The target is a DUF928 domain-containing protein from Limnospira.

Target sequence: MTALVPTQNWGYTLSAHPKFWFYLTASKDSSWSAEFELQDPRKNRLVEFSLTVNPGLIAVTLPEDIYLEETETNYYWRLSIICEPSDRTGDLVVRGEVLKRELDQDLQAQIRDKSGRDLALVYAANSIWFDLLTLVMKFREEQPDNPIYREDWQELLGAIDLPKSIIENGEL

Starting binder sequence: MVDIDKTFSEFEKEIKEIEKGSDKESLERALKLRDRFKSFVENNEIPEENRSRMLRIYIKQLVLIFRLKKELKR

This is the structural model for those sequences.
């Protein structure tokens, strides 16, 4: 299982409520129990919850009442796939970090009145990975056969050196 | 008249050169390159056909800078 995050599973967000994206390689007709944990900058647990995941692209959304309140410091996330419920030592675990950046005047000015691919380029230019990935995924979900959005996806994942199979098989 | 394809190729080439290093000087080069690329794309009209490549160049710079910062441990 692979997190869709560059540089050893670390990146920036401007969102208090970012989505976390993963890719699970497994049989198409399987479904798996998983647990997601988020810790605050002091390593205190903010939330842990269970979810069911299927092979392919996985989006993890935080519960509605859980927010990244602090800026310019790291939060810590972990996704555990439970392969054998009676033996948790066999879990497939991926973990990483997310830093919520402060939305200063300069960044706000760049974002103002931007949407679609123009907003995606502002996120890319400012290294706002989580928001960029979520936006590019939204383009693909809305227009799966659009070659421009497919190229954006392929260039994004290729730039962070994800396995070729994920780039080709991560189609929705 | 500005040749977008040539300029993007020059940025891509310099990214590859900086990737060979792992010291503070390499990080400083990468940060300056990012600022130069951002300035270039802000001061020029980028054709629609080049926007996917522009995204790739931004992300390559992101990955490079994060790696260099991690290796310097600060």
């Amino acid at each position: 299982m692979t997190a869709l995050v560059p540089t050893q599973n670390w990146g920036y967000t401007l969102s208090a409520h970012p989505k976390f994206w993963f890719y699970l390689t497994a049989s198409k007709d399987s479904s798996w129990s998983a647990e997601f944990e988020l810790q605050d900058p002091r390593k205190n647990r903010l939330v842990e919850f269970s979810l069911t995941v299927n092979p392919g692209l996985i989006a993890v959304t935080l519960p509605e009442d859980i927010y990244l309140e602090e800026t310019e410091t790291n939060y810590y996330w972990r996704l555990s796939i439970i392969c054998e419920p009676s033996d948790r030592t066999g879990d497939l675990v991926v973990r990483g970090e997310v830093l919520k950046r402060e939305l200063d005047q300069d960044l706000q000015a760049q974002i103002r009145d931007k949407s679609g691919r123009d907003l995606a380029l502002v996120y890319a230019a400012n290294s706002i990975w989580f928001d960029l990935l979520t936006l590019v995924m939204k383009f693909r979900e809305e227009q799966p056969d659009n070659p421009i959005y497919r190229e954006d996806w392929q260039e994004l994942l290729g730039a962070i050196d994800l396995p070729k199979s994920i780039i080709e098989n991560g189609e929705l | 008249m500005v040749d977008i394809d040539k300029t993007f190729s020059e940025f891509e080439k310099e990214i590859k050169e900086i990737e060979k290093g792992s010291d503070k000087e390499s990080l400083e080069r990468a940060l300056k390159l990012r600022d130069r690329f951002k300035s270039f794309v802000e001061n020029n009209e980028i054709p629609e056909e080049n926007r996917s490549r522009m995204l790739r160049i931004y992300i390559k710079q992101l990955v490079l800078i994060f790696r260099l910062k991690k290796e310097l441990k600060r």

All structures and outcomes here are computed, so each verdict comes from a prediction, not an assay.

## Variant 1: E48L and R56L

Problem: On the binder's third helix, E48 forms a salt bridge with target R117, and R56 with target E155. Where is the E48L/R56L variant predicted to land relative to the starting design?

Solution: Far below it. The model cannot confidently place this binder. Leucine has no charge to offer these partners, a likely cost, though either swap could be responsible. The starting design remains the best design so far.

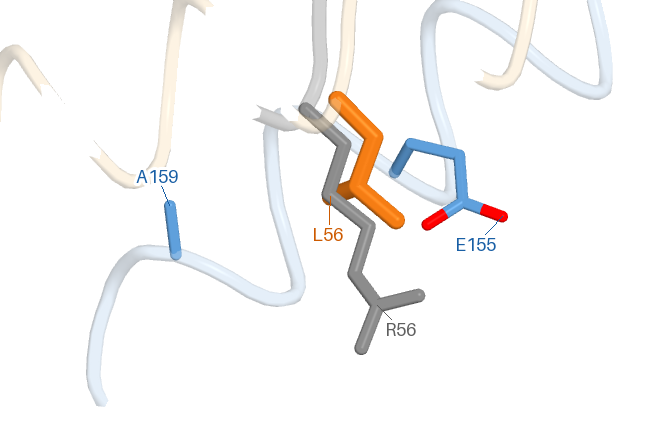
R56L beside target E155 and A159, with the old side chain gray, the new one orange and target residues blue. The close-ups each come from a single predicted structure, whose polar contacts are dashed; the text follows the consensus of the predictions, so the two can differ.

## Variant 2: R67T and K70T

Problem: Late in the third helix, binder R67 has no steady target contact, while K70 lies against target Q8. Where does R67T/K70T stand in predicted binding against the best design so far?

Solution: Behind it, so neither swap is kept. T67 grazes target T7, T70 still meets Q8, and binder I59 loses target A124. These small shifts do not clearly explain the decline.

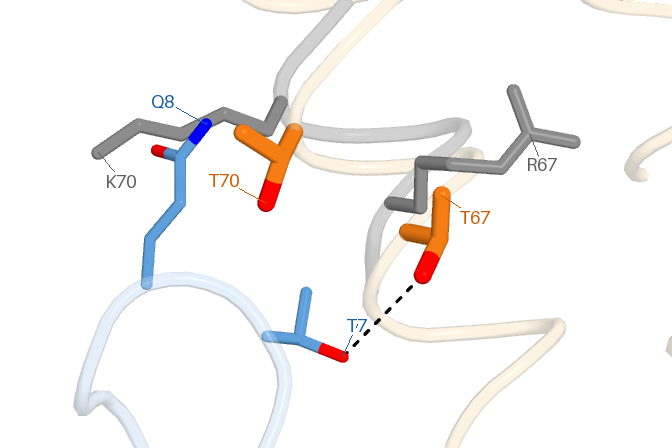
R67T and K70T near target T7 and Q8.

## Variant 3: S52A and R56A

Problem: Binder S52, in the third helix, hydrogen-bonds to target R117 and D152 and touches E151, while R56 pairs with target E155. In the model, does S52A/R56A tighten or loosen the complex?

Solution: It loosens it greatly, leaving no reliable placement, and is dropped. Alanine supplies neither a hydroxyl nor a charge, so this charged patch probably goes unsatisfied.

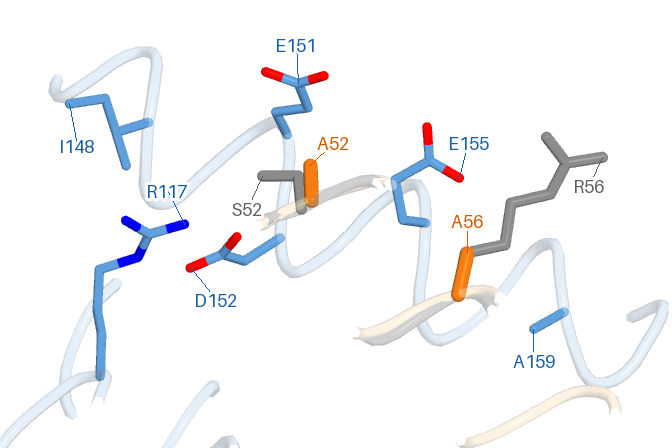
S52A and R56A laid onto the earlier design's pose, near target R117, D152 and E155.

## Variant 4: E48A and I59L

Problem: Binder E48 pairs with target R117, and I59, midway along the third helix, nestles among target A124, W129, L132 and A159. Is E48A/I59L a predicted improvement over the best design so far?

Solution: No, it is a large step backward and is discarded. No dependable complex emerges. Leucine branches differently from isoleucine and may fit this hydrophobic site poorly, but the missing charge at 48 could also matter.

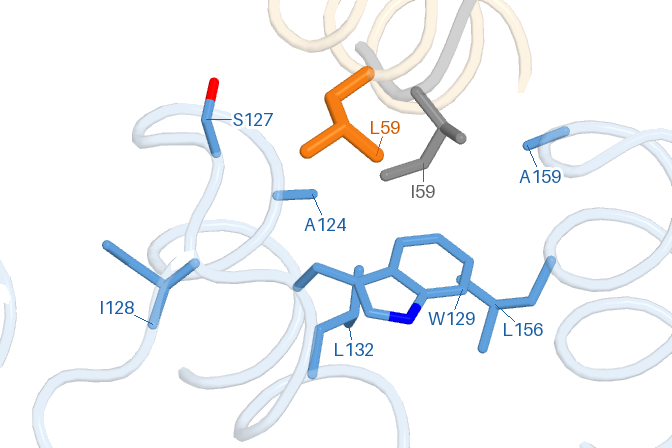
I59L among target A124, W129, L132 and A159.

## Variant 5: S52N and R67D

Problem: Binder S52 hydrogen-bonds to target R117 and D152, while R67 has no regular partner. Where does the model put S52N/R67D relative to the best design so far?

Solution: Far below it, with the binder's position uncertain, so both swaps are dropped. Asparagine can hydrogen-bond but may be too large for serine's place. The charge reversal at 67 cannot be ruled out.

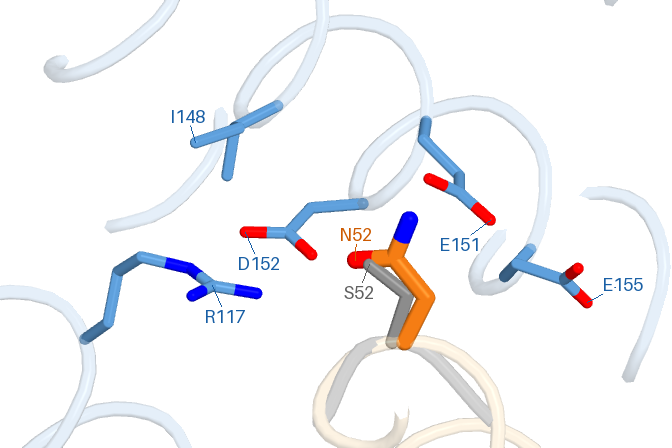
S52N laid onto the earlier design's pose, near target R117, E151 and D152.

## Variant 6: R51H and I59W

Problem: Binder R51, early in the third helix, makes a salt bridge with target D118, and I59 occupies the site by target W129 and L132. How does R51H/I59W compare with the best design so far in predicted binding?

Solution: It falls far behind and is set aside. The model finds no convincing arrangement. Tryptophan may overcrowd the site, and the shorter, mostly neutral histidine probably cannot replace arginine.

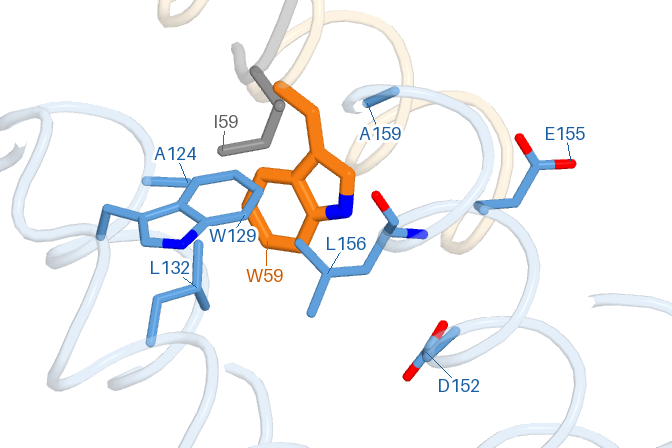
I59W among target A124, W129, L132 and L156.

## Variant 7: L62M

Problem: Binder L62, a helical turn beyond I59, rests against target P6, S127 and W129. Does L62M tighten or loosen the modelled complex?

Solution: It tightens it greatly and becomes the best design so far. M62 keeps S127 and W129 but leaves P6, and binder I59 loses target A124. The contacts do not explain the gain, though flexible methionine may settle more easily beside W129 in this design.

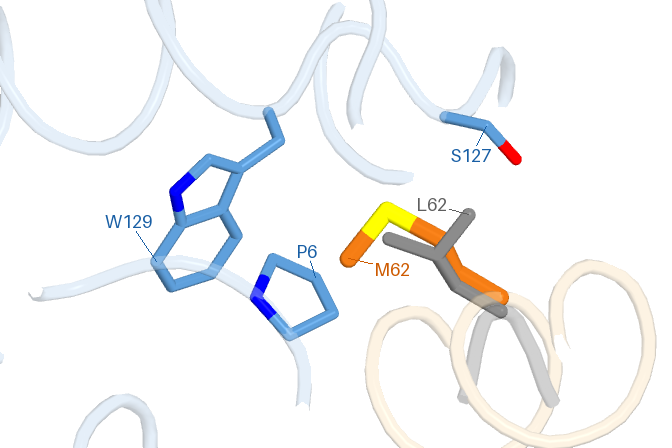
L62M beside target P6, S127 and W129.

## Variant 8: R67K

Problem: With M62 in place, binder R67 just brushes target Q8. Is R67K expected to bind better than the best design so far?

Solution: No, it is on par, and R67 stays. Lysine brushes Q8 too. Exchanging positive side chains at the rim of the interface probably changes little.

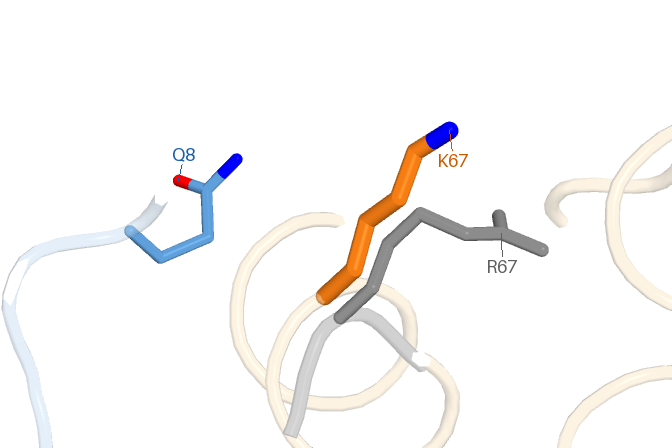
R67K near target Q8.

## Variant 9: L55Q

Problem: Binder L55, in the third helix, presses against target L132 and D152. Where is L55Q predicted to land relative to the best design so far?

Solution: Far below it, so L55 stays. Glutamine hydrogen-bonds to the backbone of D152 but gives up the packing on L132. That bond probably cannot repay the cost of putting a polar amide in hydrophobic surroundings.

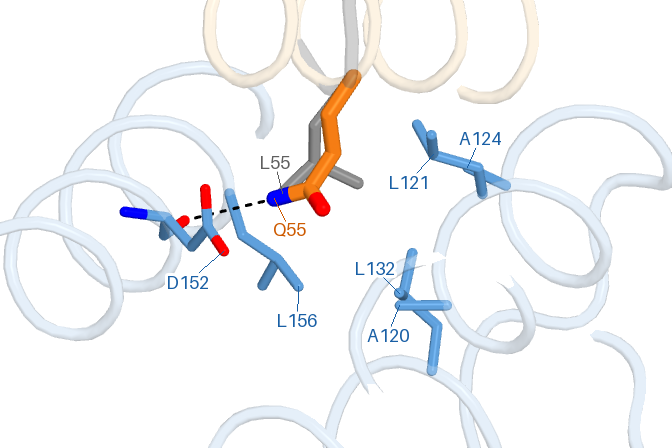
L55Q among target L121, L132, D152 and L156.

## Variant 10: R56E and K60R

Problem: Binder R56 pairs with target E155. A turn later, K60 touches target A159 and forms a salt bridge with D161. Where does R56E/K60R stand in predicted binding against the best design so far?

Solution: Far behind it, and neither swap is kept. E56 puts a negative charge beside E155, and R60 finds no lasting contact. Binder L55 and I59 also lose target L132 and W129, respectively. Repulsion is a plausible cause, though R60 may contribute.

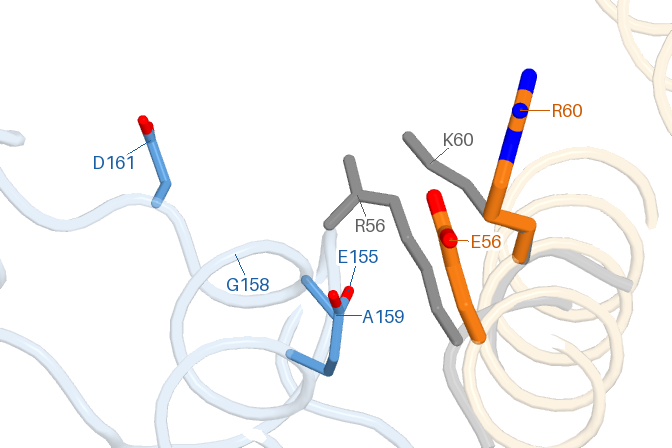
R56E and K60R near target E155, A159 and D161.

## Variant 11: R34K

Problem: Binder R34, on the second helix, hydrogen-bonds to target S127. In the model, does R34K tighten or loosen the complex?

Solution: Neither; it holds about as well, and R34 stays. Lysine keeps the S127 bond and adds another to the backbone of target A125, while binder K69 loses target W10. Either side chain seems able to donate the hydrogen bond.

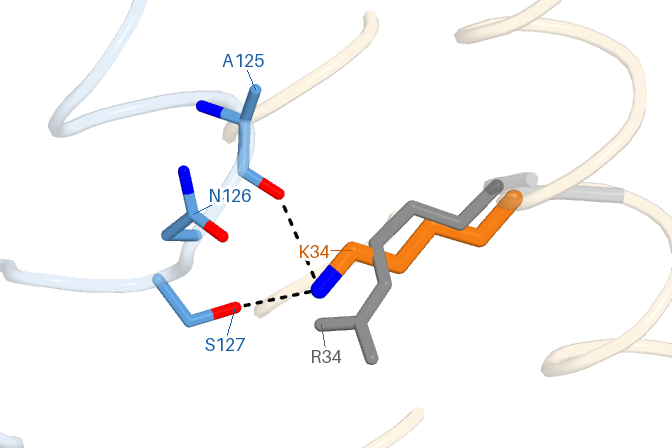
R34K beside target A125, N126 and S127.

## Variant 12: R34Q and Y58A

Problem: Binder R34 bonds to target S127, and Y58, in the third helix, covers target A124 and A125. Is R34Q/Y58A a predicted improvement over the best design so far?

Solution: No, it is on par and is not adopted. Q34 keeps S127, leans on A125 and bonds to its backbone. A58 and binder M62 touch A124, while binder L55, I59 and K60 each lose some packing. Gains and losses may cancel, but the tyrosine ring looks dispensable.

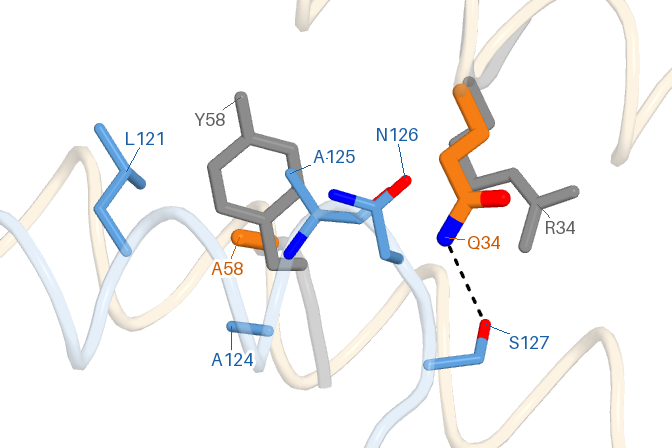
R34Q and Y58A near target A124, A125 and S127.

## Variant 13: R34Q and K70G

Problem: Binder R34 bonds to target S127, while K70 now lies against target Q8 and W10 and pairs with E97. Where does the model put R34Q/K70G relative to the best design so far?

Solution: Above it, and both swaps join M62 in the new best design so far. Q34 keeps S127, and G70 only skims Q8 and W10. Binder F66 gains a backbone hydrogen bond with target W10, and M62 reaches target A124. However, binder E48 loses target R117, and S52 loses target E151 and D152. The helix may be reseating favorably, but neither swap can be credited alone.

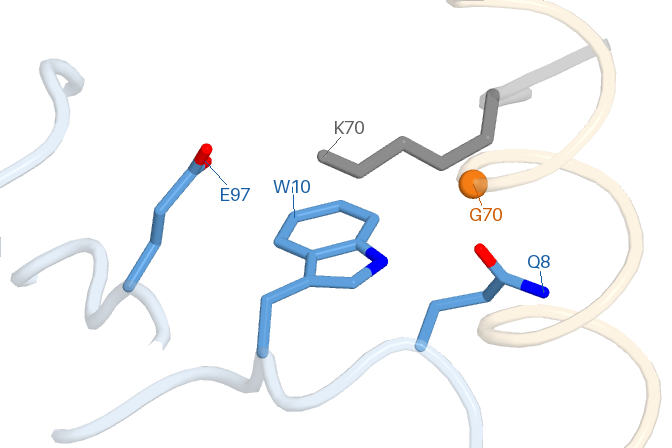
K70G near target Q8, W10 and E97.

## Variant 14: Y58A and F66L

Problem: Binder Y58 covers target A124 and A125. Further along the helix, F66 meets target P6, W10, G11, Y12 and S127, with a backbone bond to W10. How does Y58A/F66L compare with the best design so far in predicted binding?

Solution: It comes out ahead, and both swaps carry forward. A58 keeps A124, and L66 retains its packing on P6, W10, G11 and Y12. Binder Q34 and K38 now rest on A125, with Q34 also bonding to its backbone. Smaller side chains may let the second helix approach, though the swaps' separate shares are unknown.

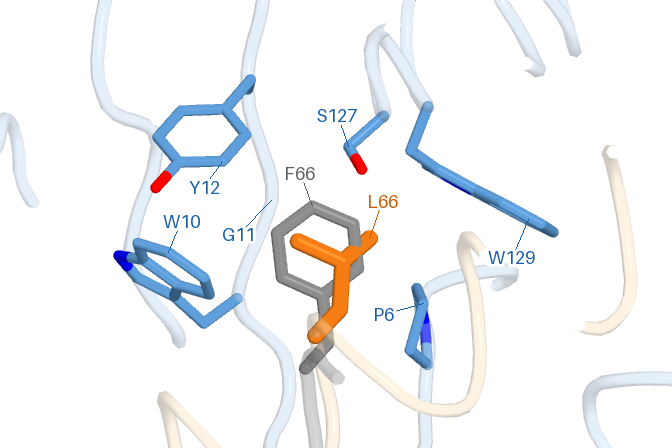
F66L against target P6, W10, G11 and Y12.

## Variant 15: A58V and K73E

Problem: Binder A58 touches target A124, and K73, near the chain's end, forms a salt bridge with target E97. Does A58V/K73E tighten or loosen the modelled complex?

Solution: It loosens it, so A58 and K73 stay. V58 adds target L121 and A125, but E73 has no stable partner. Binder Q34 loses its A125 packing and S127 bond, and K38 its bond to target N126. Valine may displace the second helix, or the charge reversal near E97 may be the cost.

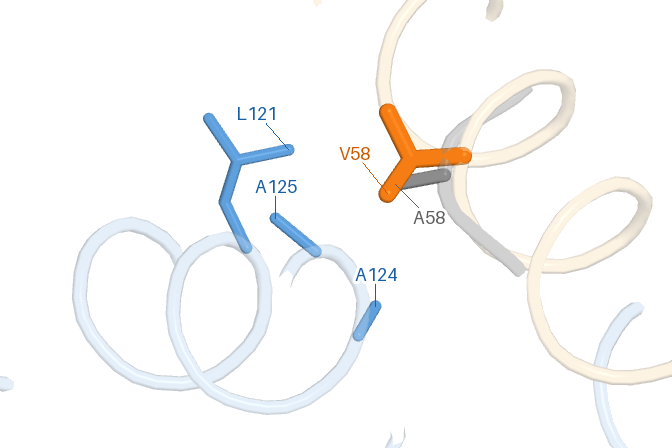
A58V beside target L121, A124 and A125.

## Variant 16: Q34R and G70K

Problem: Binder Q34 engages target A125 and S127, while G70 skims target Q8. Is Q34R/G70K, which restores the starting residues, a predicted improvement over the best design so far?

Solution: No, it is a step backward, so Q34 and G70 stay. K70 regains target W10 and E97, and binder E48 regains target R117. Yet R34 hardly reaches A125, and binder K38 trades target A125 and N126 for Q110. The recovered salt bridges apparently do not make up for the poorer fit around A125.

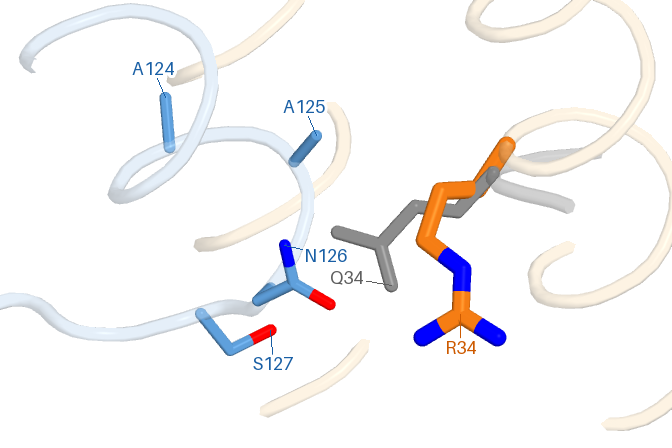
Q34R near target A125, N126 and S127.

## Variant 17: M62L and L66V

Problem: Binder M62 sits against target S127, W129 and L132, and L66 against target P6, W10, G11 and Y12. Where is M62L/L66V predicted to land relative to the best design so far?

Solution: On par, so neither swap is adopted. L62 trades L132 for target A124, V66 loses G11, and binder E71 gains a backbone hydrogen bond with target Q8. Methionine's earlier advantage may depend on its neighbors, or V66 may offset its loss.

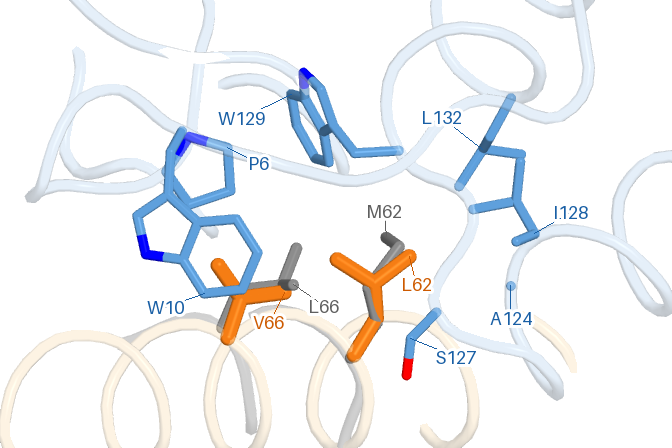
M62L and L66V near target P6, W10, S127 and W129.

## What the predictions favor

The best design overall is variant 14, carrying R34Q, Y58A, L62M, F66L and K70G. Its modelled interface is confident, and it is predicted to bind far better than the starting design.

Final binder sequence: MVDIDKTFSEFEKEIKEIEKGSDKESLERALKLQDRFKSFVENNEIPEENRSRMLRIAIKQMVLILRLKGELKR

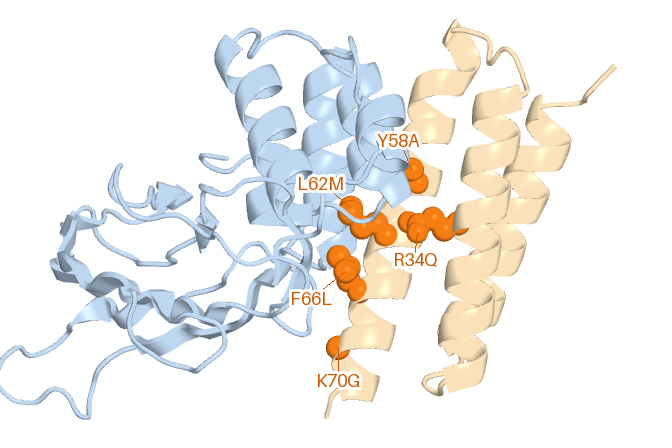
The final complex, with the target pale blue, the binder pale orange and side chains that differ from the start as orange spheres.

The predictions favor a hydrophobic stripe of moderate-sized side chains along the binder's third helix: L55 against target A120 and L121, I59 against target L156, M62 against target W129 and L132, and L66 against target P6, W10 and Y12. Methionine at 62 gives the only gain traced to a single swap, although leucine with V66 later does about as well. Alanine suffices at 58 and glycine at 70, each adopted with a partner swap.

Around this stripe, they favor polar groups matched to the target: binder R51 by target D118, S52 by R117, R56 by E155 and K73 by E97. On the second helix, Q34 and K38 offer hydrogen bonds to target A125, N126 and S127.

The clearest thing to avoid is a polar residue like glutamine at 55. Paired swaps also argue, less directly, against replacing S52, R56 or I59, and against acidic side chains facing target E155 or E97. Extra contacts alone do not ensure better predicted binding.